Client: The target is a nuclear transport factor 2 family protein from Brevundimonas.

Target sequence: MLFACDPVEVVDRQLAAYQAGDLAGFVAMYAPDAVVSDFPATPLMTGHEEMRAGYASAFEDRQFTLTLGERIVNGQFVIDEEIIAVGGQEVARAVVVYRVEGCLIGRSWIMSQPSEGAQ

Starting minibinder: SIEEYIFKELLKLFKKKYGGFDPETAEKFLKNAFKRFKKRRPKKFKKLVKLAVEDEEEFKKYLPEILDLVFAAPI

Co-folded model of the target and the binder:
């Protein structure tokens, strides 16, 4: 039996868990050793414990909506434009790259701001 | 406190940039985003605190950049 999943379905499941306010379900879509980074190479959170801590406030305060803009899919990579609105007003956009490894997200990179080195 | 000062200045910029939010909603959203920023980017937070204490001109120049990072995608 092959244990591989459609990368789009994997990323959509973690988005659905986020939309449902389900932190445990969200984190469960990531590999136990996953690394969430600020692009290009600055780790922000490594593994489930750090992810639960680092995402807690986003799940506690669900006063914003997250919708997708453009999406690019290239093999195991899914690249999403994430649009953040509060009270119907856009307050932020980001581009997030997900690298799907089997049925879990192994790496993600967030490109929403100039990097620390660029300023 | 210095953190309260920094937060109030960020809130002023947020309200200026994004009109139309009621004050309670803006403050609650920014509090949670700022909490996330402090945890995810401790070096930038330390720089922000240092500037707020030592160099108000540079602090005010740096603050808009921090506002953009505070609104980095939550996921």
């Amino acid at each position: 039996m092959l244990f591989a999943c459609d990368p789009v379905e994997v990323v959509d499941r973690q988005l659905a868990a986020y939309q449902a306010g389900d932190l445990a379900g969200f984190v469960a879509m990531y590999a136990p050793d996953a690394v969430v980074s600020d692009f290009p190479a600055t780790p922000l959170m490594t593994g489930h414990e750090e992810m639960r801590a680092g995402y807690a406030s986003a799940f506690e305060d669900r006063q914003f909506t997250l919708t997708l803009g453009e999406r690019i899919v290239n093999g195991q990579f899914v690249i999403d434009e994430e649009i953040i609105a509060v009270g119907g007003q856009e307050v932020a956009r980001a581009v997030v790259v997900y690298r799907v490894e089997g049925c879990l997200i192994g790496r993600s990179w967030i490109m929403s701001q100039p990097s620390e080195g660029a300023q | 406190s210095i953190e309260e000062y920094i937060f109030k200045e960020l809130l002023k910029l947020f309200k200026k940039k994004y009109g139309g939010f009621d004050p309670e909603t803006a403050e609650k959203f920014l509090k949670n985003a700022f909490k996330r920023f402090k945890k995810r980017r401790p070096k930038k937070f330390k720089k922000l605190v240092k500037l707020a204490v030592e160099d108000e001109e540079e602090f005010k120049k740096y603050l808009p950049e921090i506002l953009d990072l505070v609104f980095a995608a939550p996921i």

Consultant: Every structure and outcome here is a computed prediction, with nothing measured.

Client: The first round puts glutamate in place of both Lys44 and Ala73 in the binder. Lys44 has no lasting contact, while Ala73 grazes target Glu82, Ala94, Val96 and Ile110.

Consultant: Predicted stability is about the same, so the start remains the incumbent, our running best. The variant cannot be placed reliably, leaving no contacts to interpret.

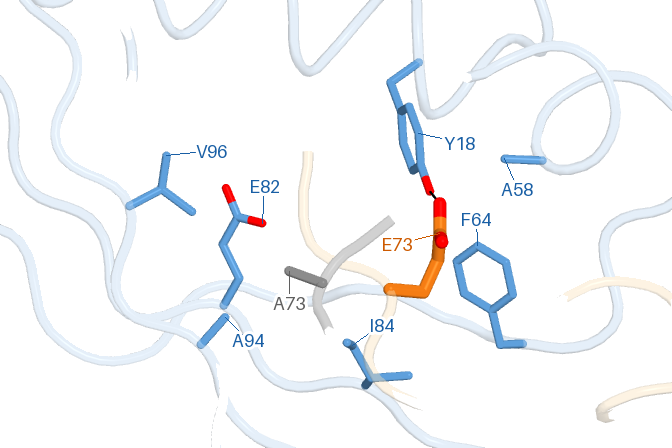
Glutamate in place of binder Ala73, near target Glu82, Ala94 and Val96, with the old side chain gray, the new one orange and target residues blue. Dashes in these pictures mark polar contacts in a single prediction; a bond that most other predictions lack is treated as absent in the text.

Client: What about arginine in place of Pro74 and leucine in place of Ile75? The proline rests on target Phe64 and Ile84, the isoleucine among target Tyr18, Phe26, Tyr55, Leu66 and Glu82.

Consultant: The modelled interface holds level, and neither is kept. Arg74 adds hydrogen bonds to target Tyr18 and the Ala58 backbone, but Leu75 packs only against target Ile84. Gains and losses may cancel.

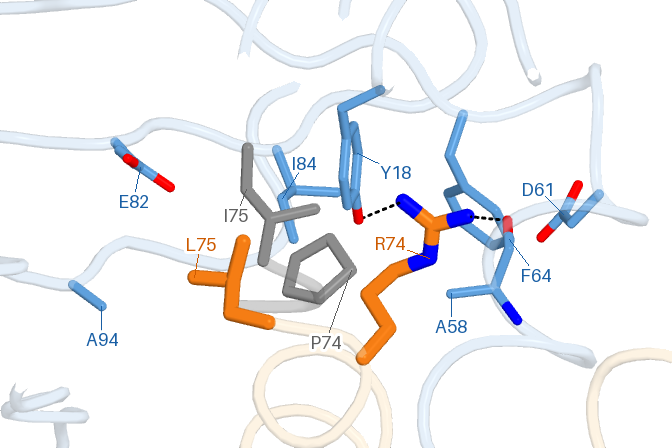
Arginine and leucine in place of binder Pro74 and Ile75, with target Tyr18, Ala58, Phe64 and Ile84.

Client: And tyrosine in place of Arg41, which forms a salt bridge with target Asp38, plus arginine in place of the unengaged Lys44?

Consultant: Predicted stability hardly moves, and the incumbent stays. The pose is too uncertain to show what, if anything, makes up for the salt bridge.

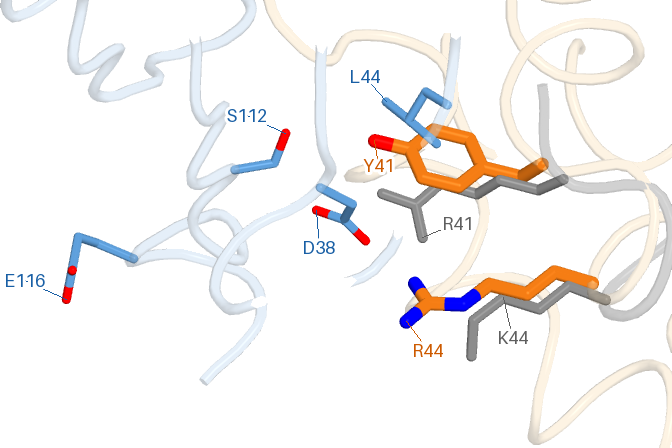
Tyrosine and arginine in place of binder Arg41 and Lys44, with target Asp38 and Leu44.

Client: Next is isoleucine in place of Phe21, a loop residue lying against target Val86, Gln89 and Val91.

Consultant: This is predicted to stabilize the complex, and it becomes the incumbent. Ile21 keeps target Val86 and Gln89, while binder Asn32 shifts its hydrogen bond to the backbone of target Asp61. A compact, branched hydrophobe may fit these strands better than a ring.

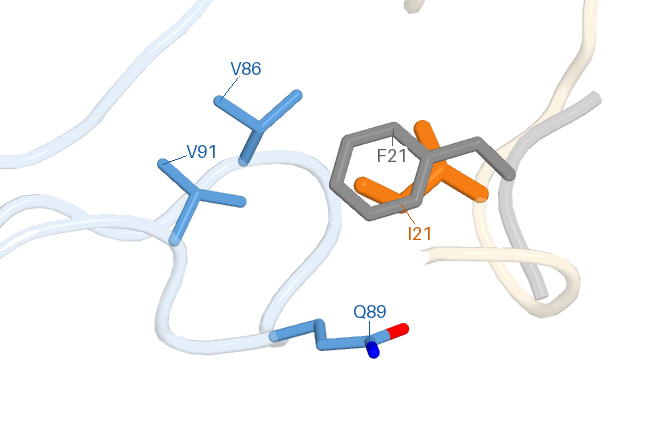
Isoleucine in place of binder Phe21, beside target Val86, Gln89 and Val91.

Client: How does glutamate fare in place of Asp68, which meets target Pro114 from the binder's fourth helix?

Consultant: The modelled interface is essentially unchanged, so aspartate stays. Glutamate touches the same proline with the same charge, which probably explains the tie.

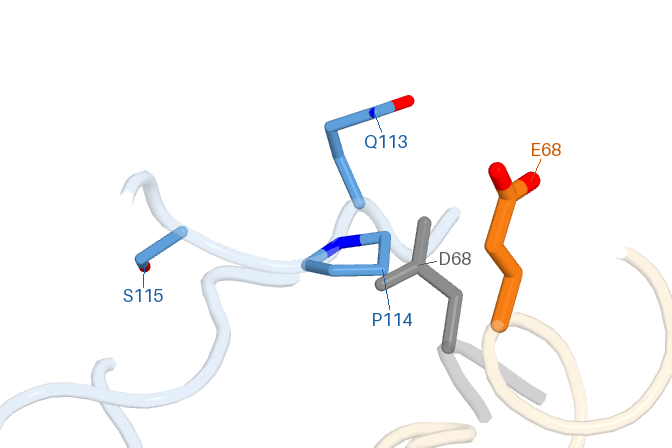
Glutamate in place of binder Asp68, near target Gln113, Pro114 and Ser115.

Client: In the second helix, Phe29 sits against target Phe64 and Val86. What happens with leucine in its place?

Consultant: The modelled interface deteriorates. Leu29 reaches both partners and target Asp61, but binder Ile21 and Lys28 lose target Gln89 and Gln63, respectively. The larger aromatic ring probably fills this hydrophobic patch better.

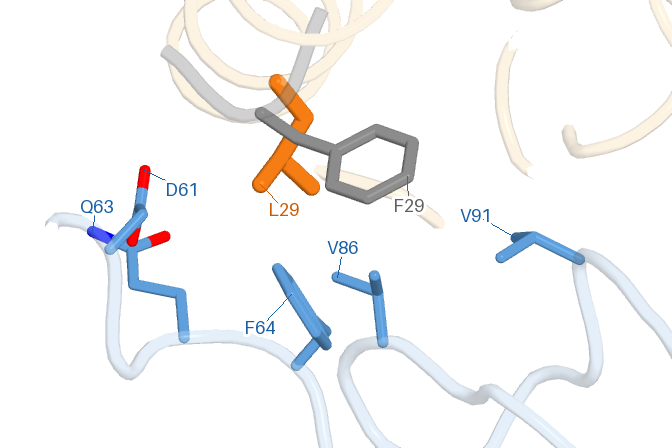
Leucine in place of binder Phe29, with target Asp61, Phe64 and Val86.

Client: Take histidine in place of both Lys17 and Asn32. The lysine brushes target Gln89 and Ser115; the asparagine hydrogen-bonds with target Ser57 and Asp61.

Consultant: That pair is predicted to destabilize the complex severely, and no dependable pose emerges. A ring may not fit the asparagine's polar niche, but the two mutations cannot be separated.

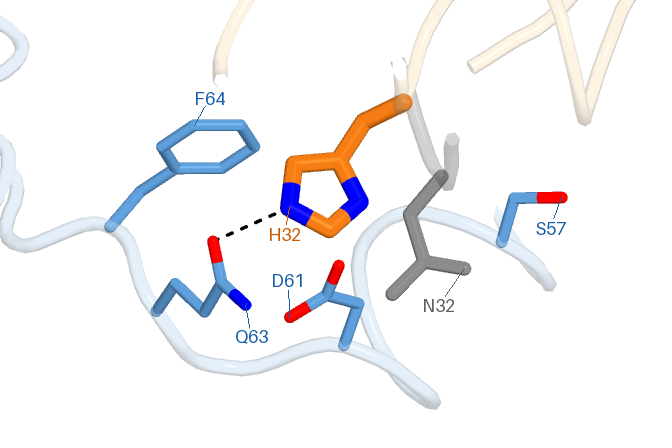
Histidine in place of binder Asn32, near target Ser57 and Asp61.

Client: What of histidine in place of both Phe29, on target Phe64 and Val86, and Ala72, which just reaches target Ser112?

Consultant: Here the modelled interface deteriorates. His29 retains its partners and adds target Gln63, and His72 settles against target Ser112, so the contacts don't explain it. Histidine may be too polar at position 29, though either mutation could be responsible.

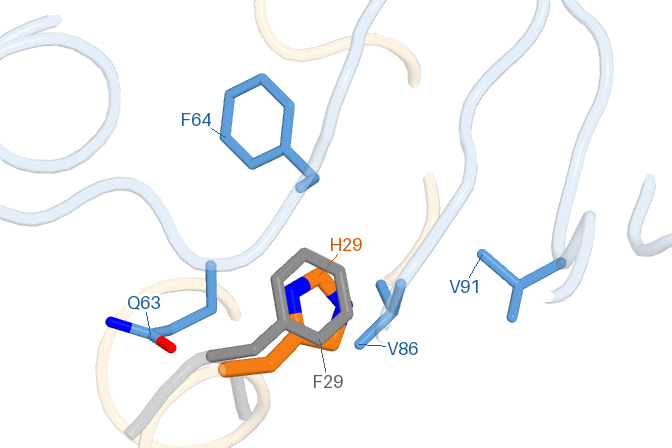
Histidine in place of binder Phe29, with target Gln63, Phe64 and Val86.

Client: Now leucine in place of Phe14 and threonine in place of Ile21. Phe14, in the first helix, touches target Val91, while Ile21 covers target Val86 and Gln89.

Consultant: Together they are predicted to destabilize the complex. Neither new residue stays in touch with the target, suggesting that smaller side chains leave its valines uncovered.

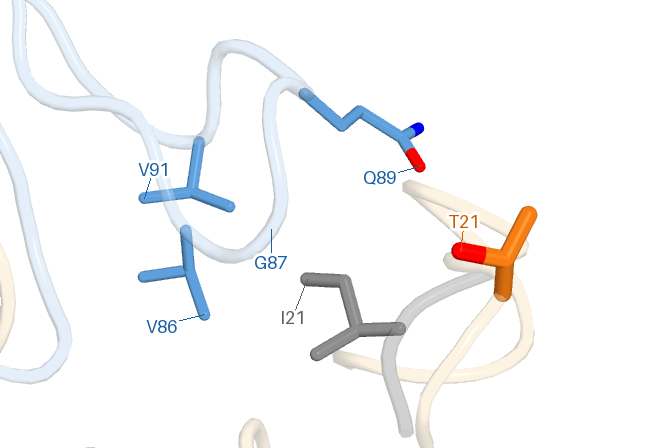
Threonine in place of binder Ile21, near target Val86, Gln89 and Val91.

Client: And leucine in place of Pro74, which currently contacts target Tyr18, Phe64, Leu66 and Ile84?

Consultant: No real change is predicted, so proline stays. Leu74 lies against target Ala58 and Phe64, and its backbone hydrogen-bonds to target Tyr18, apparently an even trade.

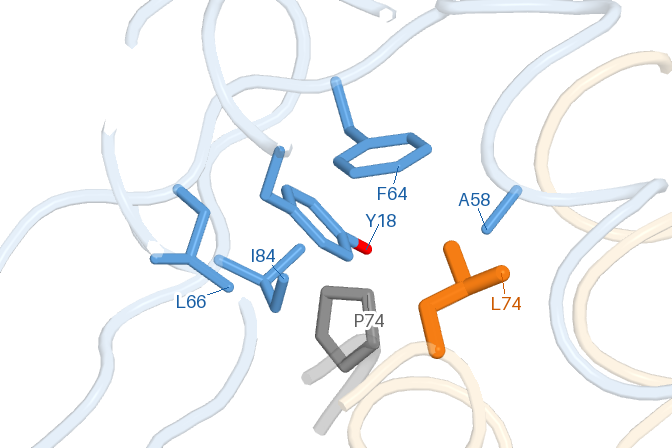
Leucine in place of binder Pro74, with target Tyr18, Ala58 and Phe64.

Client: This round puts glycine in place of Arg36 and alanine in place of Lys39, both in the second helix. Arg36 hydrogen-bonds to target Ser57 and leans on Ala58; Lys39 skims target Ala53 and Gly54.

Consultant: The modelled interface improves greatly, and both join the incumbent. Gly36 bonds to target Ser57 through its backbone, Ala39 remains peripheral, and binder Asn32 gains a hydrogen bond to the target's Glu60 backbone. Shedding long, positive side chains may let the helix seat better, though neither mutation is isolated.

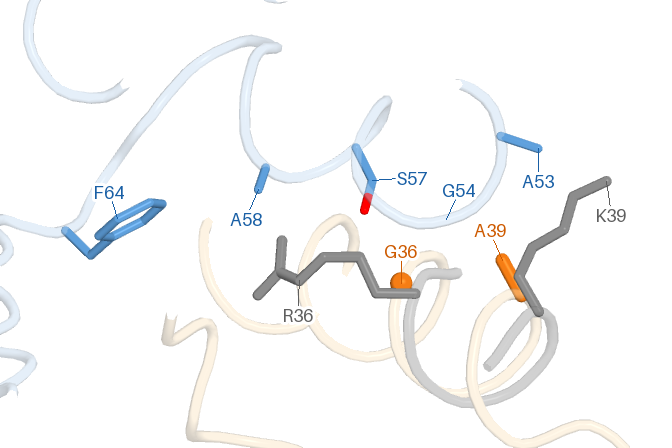
Glycine and alanine in place of binder Arg36 and Lys39, facing target Ala53, Gly54, Ser57 and Ala58.

Client: How about glutamine in place of Phe29 and threonine in place of Asn32? Phe29 now touches target Gln63, Phe64, Ile84, Val86 and Val91, and Asn32 bonds with target Ser57, Glu60 and Asp61.

Consultant: A large destabilization is predicted. Gln29 loses target Ile84 and Val91, while Thr32 bonds to target Ser57 and Asp61 but misses the Glu60 and Asp61 backbones. Lost hydrophobic cover and altered hydrogen bonding may both contribute.

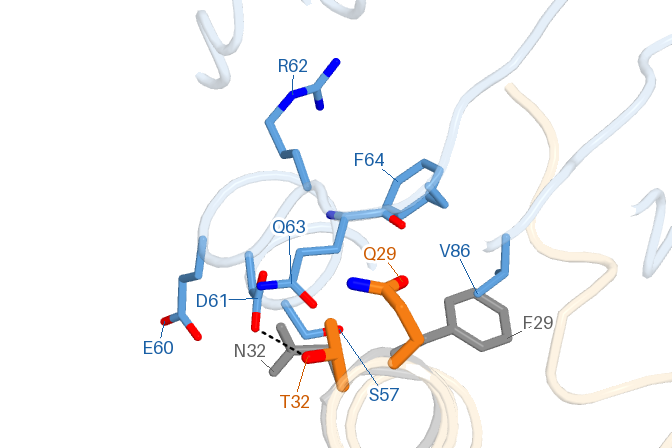
Glutamine and threonine in place of binder Phe29 and Asn32, with target Ser57, Asp61, Phe64 and Val86.

Client: Consider aspartate in place of Pro74 and glutamine in place of Ile75. Here the proline meets target Glu82 and Ala94, and the isoleucine's neighbors include target Leu15, Tyr18, Phe26 and Leu66.

Consultant: The modelled interface deteriorates sharply, with no trustworthy pose. Plausibly, a polar tail suits this largely hydrophobic pocket poorly, and target Glu82 repels the aspartate.

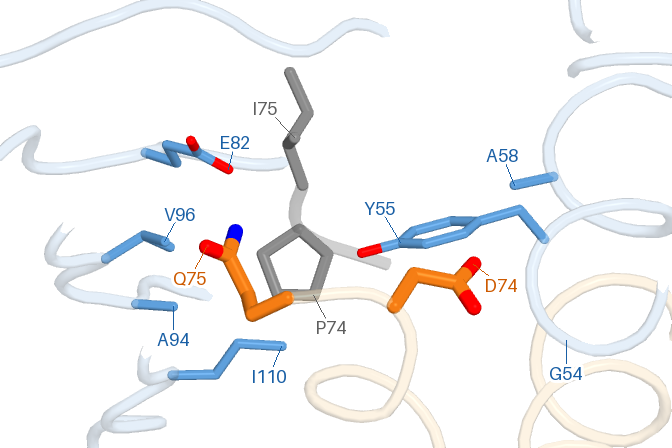
Aspartate and glutamine in place of binder Pro74 and Ile75, overlaid on the earlier design's pose near target Tyr55, Glu82 and Ala94.

Client: What does lysine do in place of Gly36, whose backbone bonds to target Ser57?

Consultant: It is predicted to destabilize the complex greatly. Lys36 only grazes target Gly54 and Ser57, without that bond, and binder Phe14 and Phe29 both lose target Val91. Like the earlier arginine, a long, charged side chain seems to obstruct close seating.

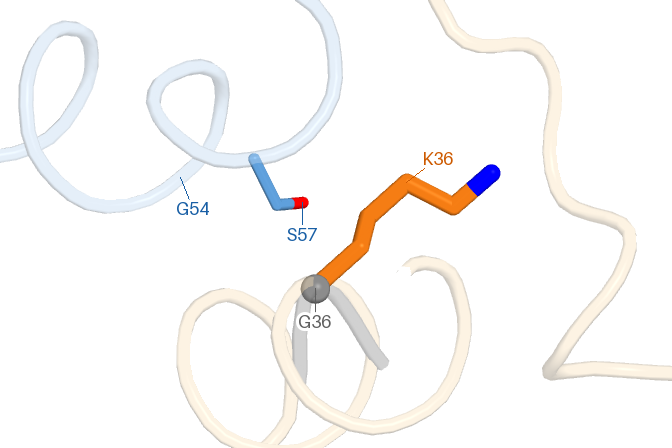
Lysine in place of binder Gly36, beside target Gly54 and Ser57.

Client: Next come glutamate in place of Asp68 and leucine in place of Phe71. Asp68 lies along target Gln113, Pro114 and Ser115; Phe71 scarcely reaches target Ile84, Val91 and Ala92.

Consultant: The modelled interface improves, making this the incumbent. Glu68 rests on target Ser115, and Leu71 packs against target Val91. Since glutamate alone made little difference in an earlier design, a snugger leucine is the likelier cause.

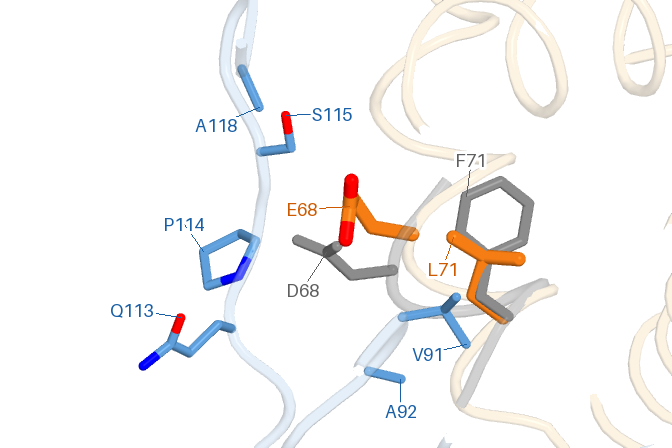
Glutamate and leucine in place of binder Asp68 and Phe71, with target Val91, Ala92 and Ser115.

Client: And aspartate in place of Phe29, with glutamate in place of binder Pro64? The ring contacts target Phe64, Ile84, Val86 and Val91; the proline brushes target Ser115.

Consultant: These are predicted to destabilize the complex badly. Asp29 touches only target Gln63 and Phe64, and binder Glu64 sits close to target Glu116. Charge on a hydrophobic patch and repulsion between acids are both plausible costs.

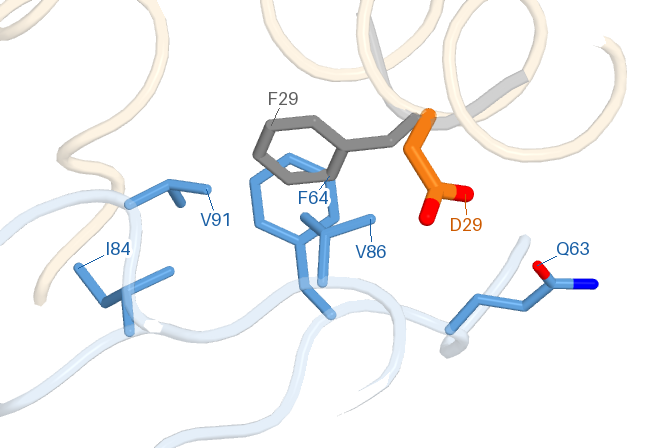
Aspartate in place of binder Phe29, with target Phe64, Ile84, Val86 and Val91.

Client: What about serine in place of Glu68, which rests on target Ser115?

Consultant: The modelled interface is comparable, and glutamate stays. Ser68 makes only a glancing contact there, suggesting this position contributes little.

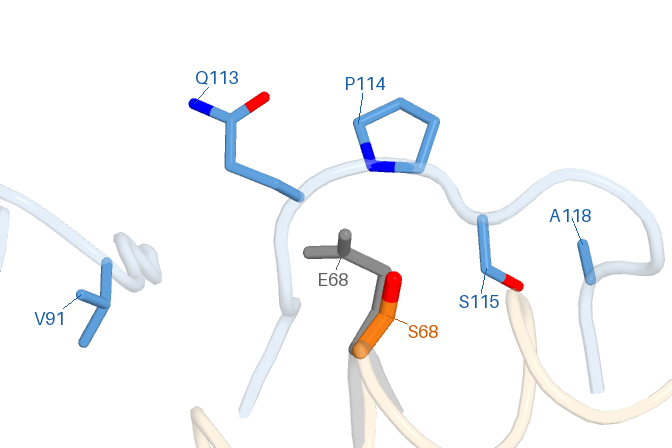
Serine in place of binder Glu68, near target Pro114 and Ser115.

Client: And proline in place of Arg41, the loop residue pairing with target Asp38 and lying against target Leu44?

Consultant: With proline, the modelled interface deteriorates. It merely skims target Pro43 and Leu44. The lost salt bridge may matter, but the earlier tyrosine variant held level without that charge, so lost bulk or a stiffened loop could too.

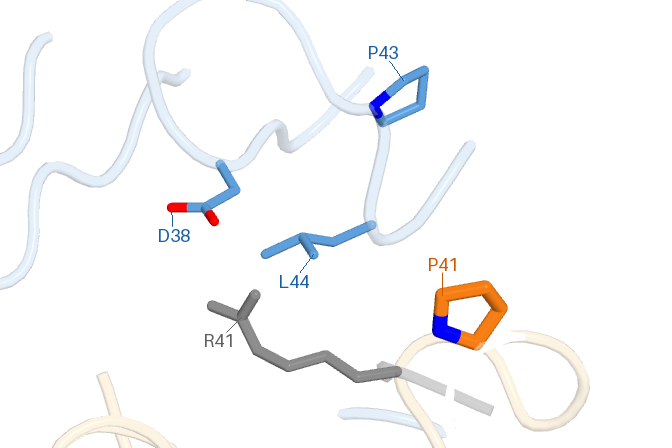
Proline in place of binder Arg41, with target Asp38, Pro43 and Leu44.

Client: How do arginine in place of binder Tyr18 and tyrosine in place of Pro74 fare? Binder Tyr18 covers target Gln89 and Val91, bonding to the latter's backbone. Pro74 touches target Phe64 and bonds to the target's own Tyr18.

Consultant: They are predicted to destabilize the complex. Both hydrogen bonds survive and Tyr74 adds target Ala58 and Ile84, but Arg18 loses target Gln89. Position 74 has tolerated large residues, so losing the binder's ring at 18 is the likelier, though unproven, cause.

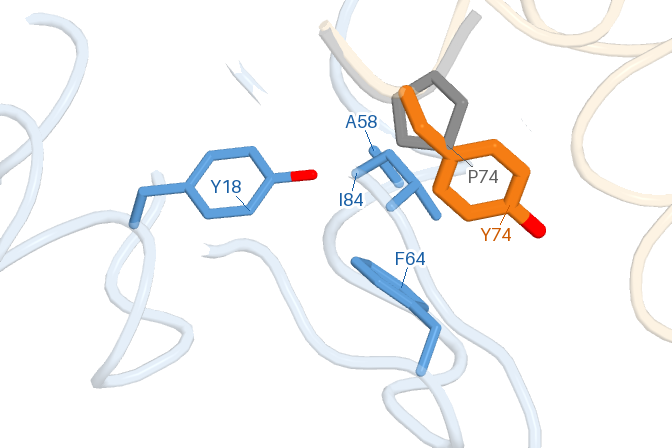
Tyrosine in place of binder Pro74, with target Tyr18, Ala58, Phe64 and Ile84.

Client: Which design is best overall?

Consultant: The incumbent carrying Ile21, Gly36, Ala39, Glu68 and Leu71, whose modelled interface is far better than the start's: SIEEYIFKELLKLFKKKYGGIDPETAEKFLKNAFKGFKARRPKKFKKLVKLAVEDEEEFKKYLPEILELVLAAPI

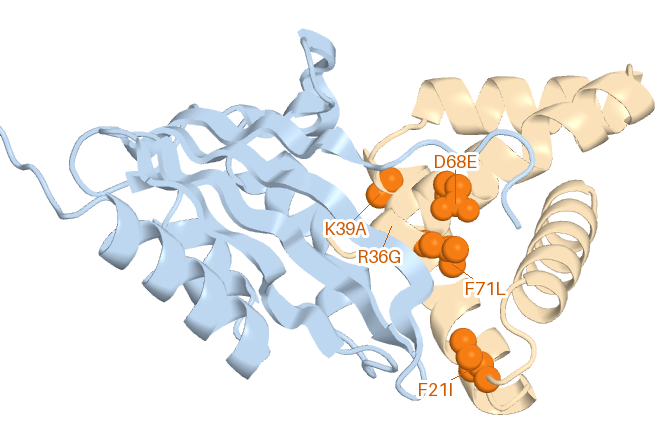
The whole final complex, with the target pale blue, the binder pale orange and side chains that differ from the start as orange spheres.

Client: So what does this target want from a binder?

Consultant: The predictions favor hydrophobic cover over target Phe64, Ile84, Val86 and Val91. Binder Phe29 is central, supported by Phe14, Tyr18 and the aliphatic Ile21 and Leu71. Near target Ser57, they favor glycine at binder position 36 and asparagine at 32 for hydrogen bonding. Binder Arg41 suits target Asp38 and Leu44, and a hydrophobic residue at 75 suits the pocket, while positions 68 and 74 allow more variety.

They disfavor smaller or polar residues at binder position 29, long positive side chains at 36 and proline at 41. Paired mutations also caution against replacing Asn32, shrinking residues 14 and 21 together, making the tail polar and acidic, or placing an acid beside target Glu116.